Side-chain changes in a minibinder against a ubiquitin-like domain

The target is the ubiquitin-like domain of homocysteine-responsive endoplasmic reticulum-resident ubiquitin-like domain member 2 protein, from Xenopus laevis.

Target sequence: VTLVIKAPNQKYDDQTINCFLDWTVEKLKSHLSKVYPSKPSAKDQRLVYSGKLLLDHLLLKDVLRKQDEYHMVHLVCASR

Starting binder sequence: MKELVREFLFNIEEYDEEQAREMVEVAAIYMIQRFESEGEREKAEEVRRVTRRIIREKGYSKEGYKEIIKEFLEVLN

Here is the predicted structure of the unmutated complex.
Amino acid sequence: VTLVIKAPNQKYDDQTINCFLDWTVEKLKSHLSKVYPSKPSAKDQRLVYSGKLLLDHLLLKDVLRKQDEYHMVHLVCASR
Amino acid sequence: MKELVREFLFNIEEYDEEQAREMVEVAAIYMIQRFESEGEREKAEEVRRVTRRIIREKGYSKEGYKEIIKEFLEVLN
């Protein structure tokens, strides 16, 4: 599954990442802490998909729209 | 950004008070970071002022949070 990660401050181009549908949102945040350019701490990350906050315990297969090939996720970090 | 904030306003009715608070925080952070990156310092300050004013007037309530999101849309106009 392919996510396109967008951030509001426009310092970085959109980041394309591959993930698995059996990941939790918590796992996704951990992965982003390692691969997103600013290396944001997972506890500071807020992820928004389709106008909704993604809660840590949810599985990606339960939140992502199955018909889309690419999924737009907004990454909002309190500490930059 | 306007479209994202509209989606938050649409979805806030379905959330409990804690989730609504979280949505307001995320929206505020998103808008402030975007405005500052664009050099729109006054608009970033307006986001902060609106949030403080409505919390002062209506407290930590879902009605207050909904009003804050509506005012964020006005800042974006």

None of these binders has been made or tested; their structures and binding effects are all predictions.

True or false: changing the binder's arginine 34 to methionine and serine 37 to asparagine makes little difference to binding?

Prediction: true. Arg34 hydrogen-bonds to the backbone of target Pro8 and rests against target Gln10, whereas Met34 only grazes the proline. Asn37 trades serine's hydrogen bond to target Gln10 for one to the backbone of target Asn9. The original bonds seem dispensable, and the starting sequence remains the working design.

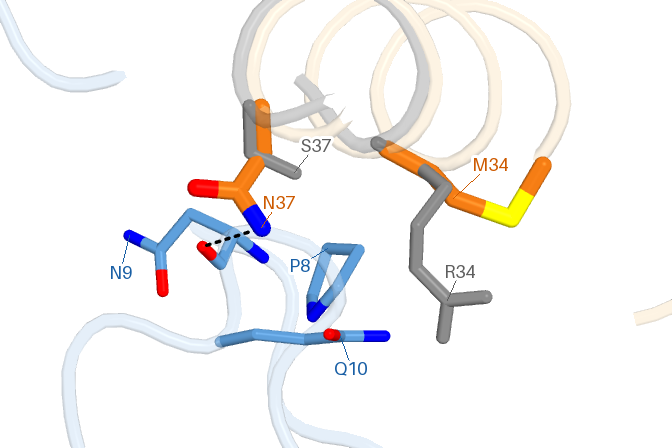
Arginine 34 to methionine and serine 37 to asparagine, with old side chains gray, new ones orange, and target Pro8, Asn9 and Gln10 blue. Throughout, dashed lines are the polar contacts of just the one model drawn; some don't hold up in repeat predictions, and the text doesn't count them.

Should tyrosine 15 to glutamate and tyrosine 30 to phenylalanine go into the binder?

Prediction: yes, they seem to boost binding, and both enter the working design. Loop residue 15 gives up only a faint contact. Phe30 loses tyrosine's hydrogen bond to target His74 but still lies against target Pro8, His74 and Val76, suggesting that the ring suffices. Neither change can be credited alone.

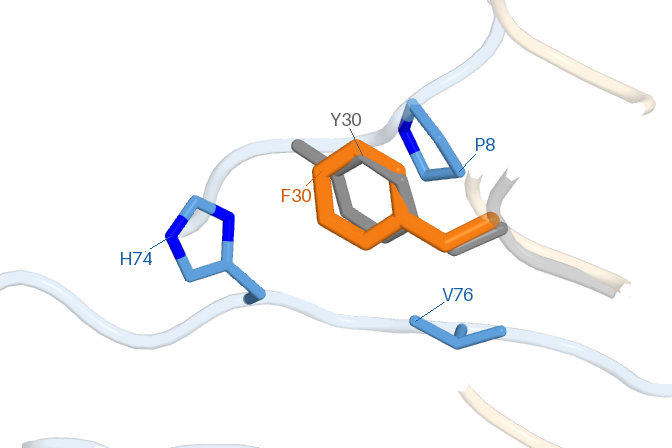
Tyrosine 30 to phenylalanine, with target Pro8, His74 and Val76.

Tighter or looser binding after changing the binder's serine 37 to valine?

Prediction: tighter, so Val37 is kept. In the working design, serine hydrogen-bonds to the backbone of target Asn9. Valine cannot, but its branched side chain meets both Asn9 and Gln10 on that target loop. Binder Arg34 also loses its hydrogen bond, so close packing appears to matter more here than polar bonds.

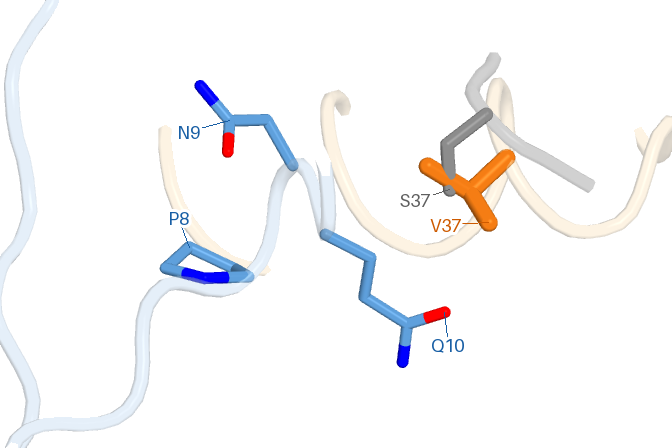
Serine 37 to valine, with target Pro8, Asn9 and Gln10.

How would you rate glutamate 22 to leucine and isoleucine 29 to glutamate as changes to the binder?

Prediction: harmful, most likely, and neither is kept. Leu22 reaches target Leu53 but forfeits a salt bridge to target Arg46. Glu29 gains a hydrogen bond to target Ser79 while losing contact with target Ala78. Placing a charge against the target's nonpolar Val76 may be part of the cost.

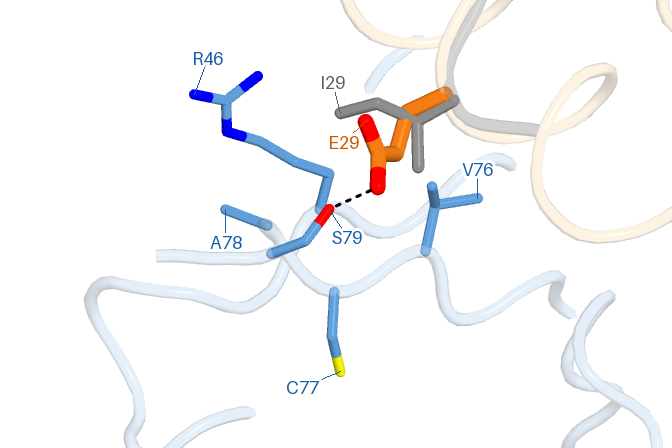
Isoleucine 29 to glutamate, with target Arg46, Val76, Cys77, Ala78 and Ser79.

Does returning phenylalanine 30 to tyrosine make this a weaker binder?

Prediction: no, binding is about the same, and Phe30 stays. Tyr30 keeps target Pro8 and Val76 but leaves His74, while binder Arg34 regains its bond to the target backbone. Either ring seems acceptable in this setting.

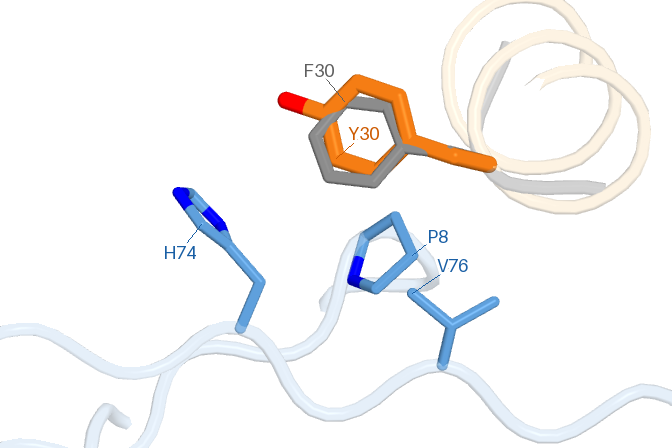
Phenylalanine 30 to tyrosine, with target Pro8, His74 and Val76.

True or false: changing the binder's phenylalanine 8 to methionine and isoleucine 29 to lysine hardly affects binding?

Prediction: false; binding deteriorates sharply, and the mutant is dropped. Met8 retains target Gly51 but loses Val48, and Lys29 retains target Ala78 but loses Val76. Both valines lie in the target's strands, and covering their hydrophobic side chains is probably central to the interface.

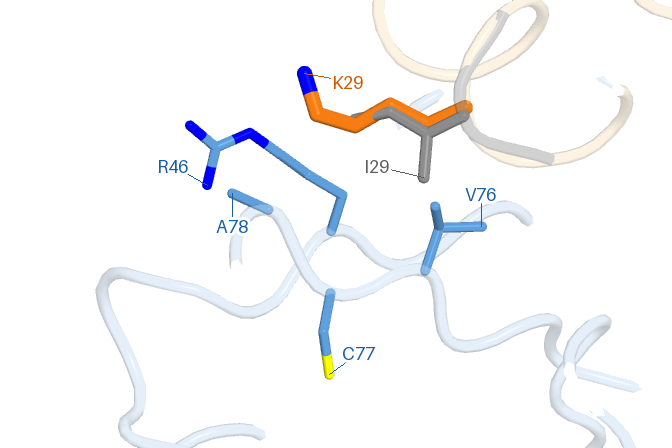
Isoleucine 29 to lysine, with target Arg46, Val76, Cys77 and Ala78.

Should the binder take on asparagine 11 to threonine and glutamate 22 to aspartate?

Prediction: no, the pair seems to undermine binding. Thr11 preserves the hydrogen bond to the backbone of target Gly51 and nestles against that residue. Asp22, one carbon shorter than glutamate, no longer forms the salt bridge to target Arg46. Either change could be responsible.

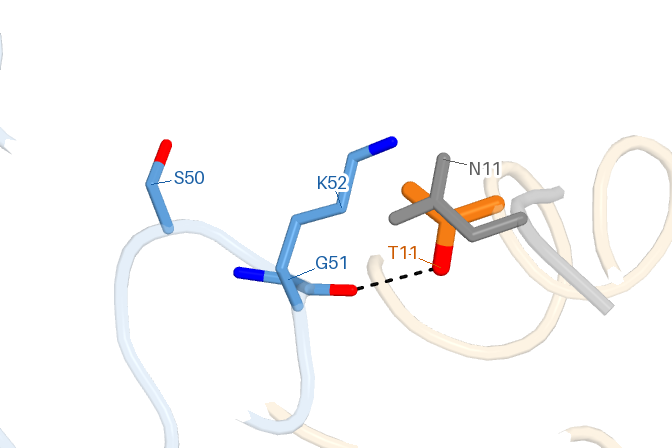
Asparagine 11 to threonine, with target Ser50, Gly51 and Lys52.

Tighter or looser after changing the binder's phenylalanine 8 to leucine and valine 26 to leucine?

Prediction: much looser, so both are discarded. In the working design, Phe8 covers target Val48 and Gly51, and Val26 meets target Arg46, Leu53 and Val76. The mutant cannot be placed reliably on the target, so its contacts are unknown. Merely staying hydrophobic at these two positions is apparently not enough.

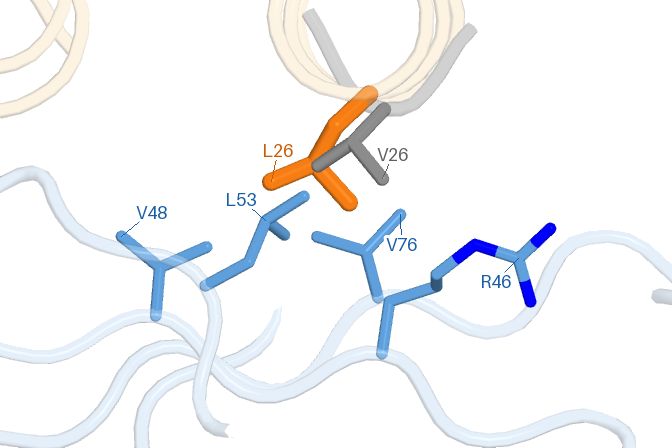
Valine 26 to leucine, with target Arg46, Val48, Leu53 and Val76.

How do phenylalanine 8 to tryptophan and arginine 34 to histidine rate as changes to the binder?

Prediction: very harmful, most likely, and the working design stands. Trp8 loses target Val48, and His34 only brushes target Pro8, where arginine sits snugly. Binder Leu4 also comes away from target Val48 and His74. The larger ring may displace the binder's first helix, though His34 could contribute to the loss.

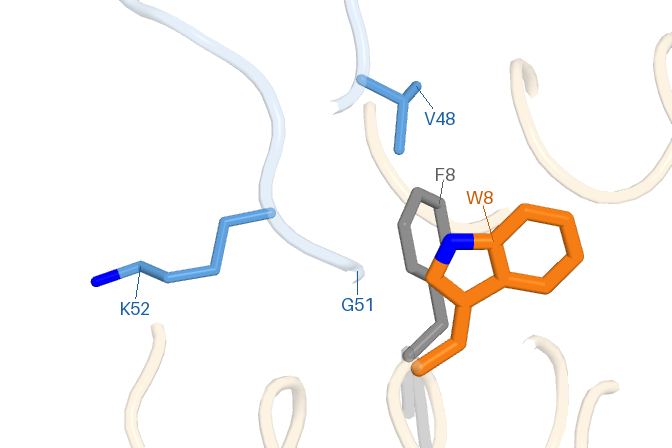
Phenylalanine 8 to tryptophan, with target Val48, Gly51 and Lys52.

Do glutamine 19 to isoleucine and valine 37 to alanine make this a weaker binder?

Prediction: yes, weaker, so neither is adopted. Ile19 settles against target Leu55, but the small Ala37 keeps only Asn9 of the target loop and loses Gln10. Binder Arg34 slips off target Pro8, and binder Val26 off target Leu53. This fits a benefit from valine's bulk without isolating it.

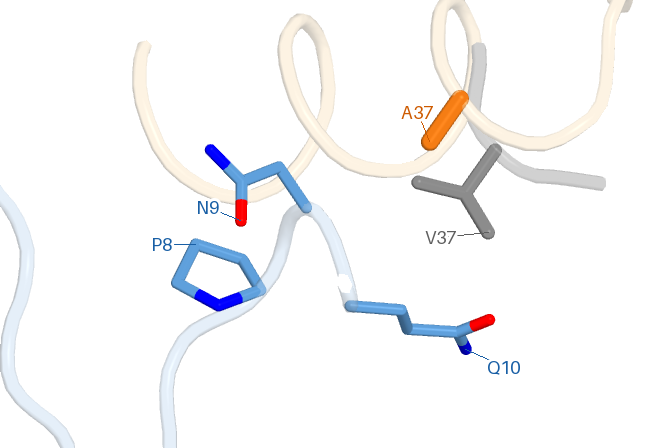
Valine 37 to alanine, with target Pro8, Asn9 and Gln10.

True or false: changing the binder's glutamate 22 to arginine leaves binding much as it is?

Prediction: true, and Glu22 stays. The salt bridge to target Arg46 disappears, and Arg22 only skims target Leu53 and Leu55. Meanwhile binder Gln19 hydrogen-bonds to the backbone of Leu53, and binder Met23 leans on the same residue. Either these contacts compensate or the bridge is worth little, so its loss alone need not explain the earlier Leu22 and Asp22 mutants.

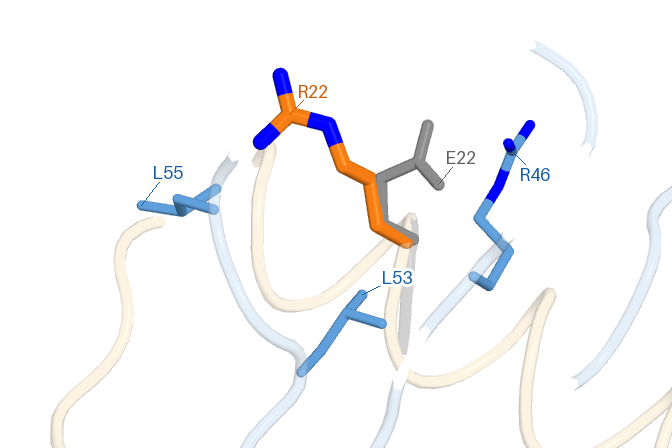
Glutamate 22 to arginine, with target Arg46, Leu53 and Leu55.

Should phenylalanine 8 to arginine go into the working design?

Prediction: no, it seems to undermine binding severely. No dependable bound arrangement emerges. With only one change, the loss can be assigned to position 8: a flexible, charged side chain is presumably a poor substitute for a flat ring over target Val48 and Gly51.

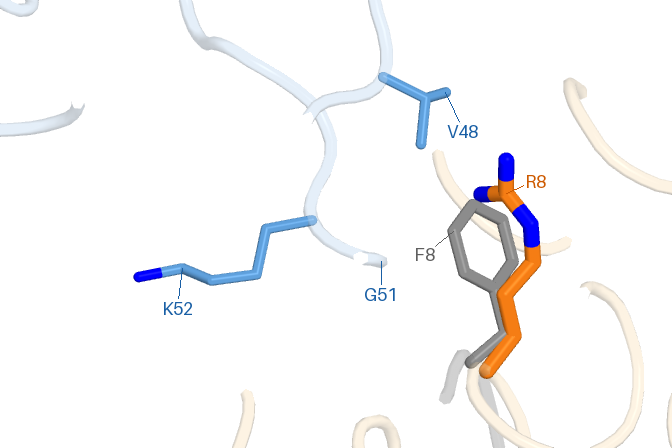
Phenylalanine 8 to arginine, with target Val48, Gly51 and Lys52.

Tighter or looser after changing the binder's glutamate 18 to arginine?

Prediction: neither, really, and Glu18 remains. This position on the second helix makes no lasting contact with the target in either form, which probably explains why reversing its charge is tolerated.

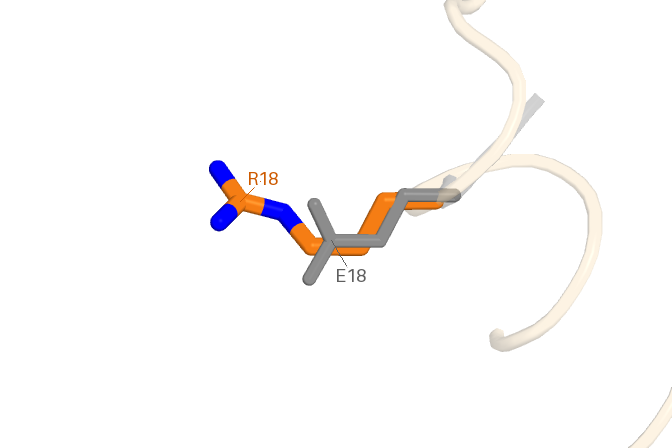
Glutamate 18 to arginine, with no target residue near enough to draw.

How would you rate changing the binder's glutamine 19 to leucine?

Prediction: neutral, most likely, so Gln19 is retained. Both side chains only graze target Leu53 and Leu55. Extra hydrophobicity seems to offer little without closer contact.

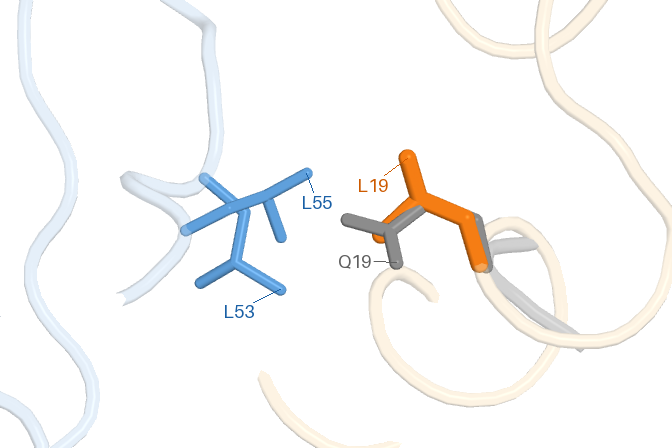
Glutamine 19 to leucine, with target Leu53 and Leu55.

Does valine 26 to phenylalanine make this a weaker binder?

Prediction: no, a stronger one, and Phe26 joins the working design. The ring keeps valine's contacts with target Arg46, Leu53 and Val76 and extends across the strands to Leu47, Val48 and His74. Binder Gln19 and Met23 settle onto target Leu55 and Leu53, respectively, and binder Glu22 pairs with target Arg80. Fuller coverage apparently outweighs the loss of binder Leu4's packing and binder Glu7's hydrogen bond.

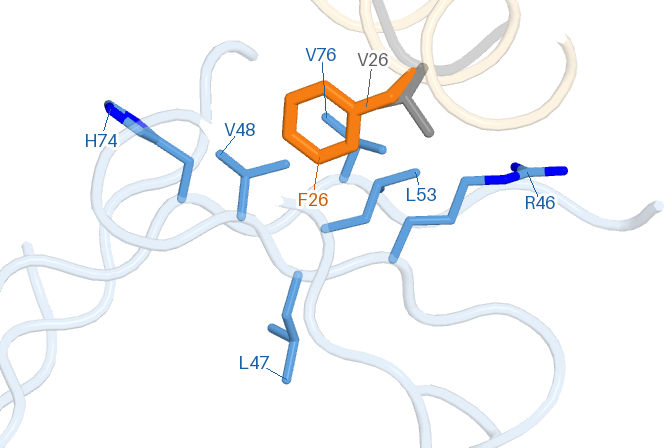
Valine 26 to phenylalanine, with target Arg46, Leu47, Val48, Leu53, His74 and Val76.

True or false: changing the binder's isoleucine 29 to alanine has little effect on binding?

Prediction: false; binding deteriorates greatly, and Ile29 stays. Isoleucine spans target Arg46, Val76 and Ala78, a surface that alanine's methyl group probably cannot cover. The mutant has no trustworthy placement from which to read new contacts.

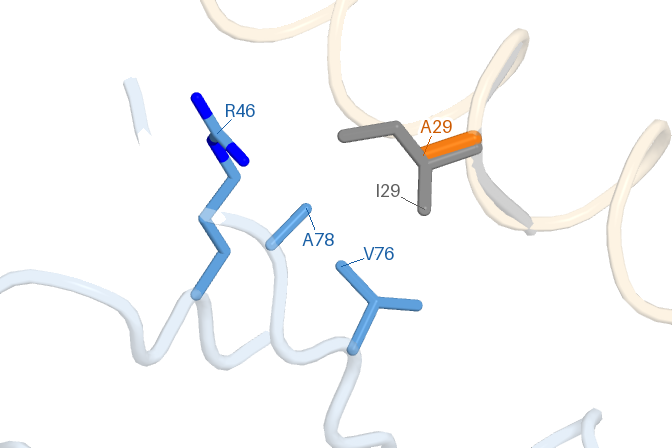
Isoleucine 29 to alanine, overlaid on the working design's pose, with target Arg46, Val76 and Ala78.

The best design overall carries tyrosine 15 to glutamate, valine 26 to phenylalanine, tyrosine 30 to phenylalanine and serine 37 to valine. It is predicted to bind far better than the starting binder, with a confidently modelled interface.

Final binder sequence: MKELVREFLFNIEEEDEEQAREMVEFAAIFMIQRFEVEGEREKAEEVRRVTRRIIREKGYSKEGYKEIIKEFLEVLN

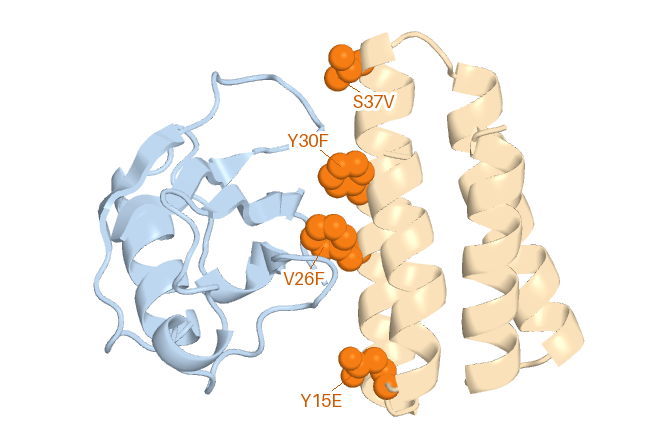
The final complex, with the target pale blue, the binder pale orange and side chains that differ from the start as orange spheres.

So what does this target want? The predictions favor nonpolar coverage of its strands around Val48, His74 and Val76, supplied by Phe8 on the binder's first helix and Phe26, Ile29 and an aromatic residue 30 on its second. They also favor binder Val37 against the target's Asn9 and Gln10 loop. Around this core, binder Asn11 bonds to the backbone of target Gly51, and binder Glu22 and Glu25 pair with target Arg80 and Arg46, respectively, though none of these polar contacts is shown to be essential.

Binder positions 18, 19 and 22 tolerate the single changes tried. The predictions argue against arginine at binder position 8 and alanine at 29 and, less directly because the changes come in pairs, against the other replacements tried for Phe8, a charge at 29 or alanine at 37.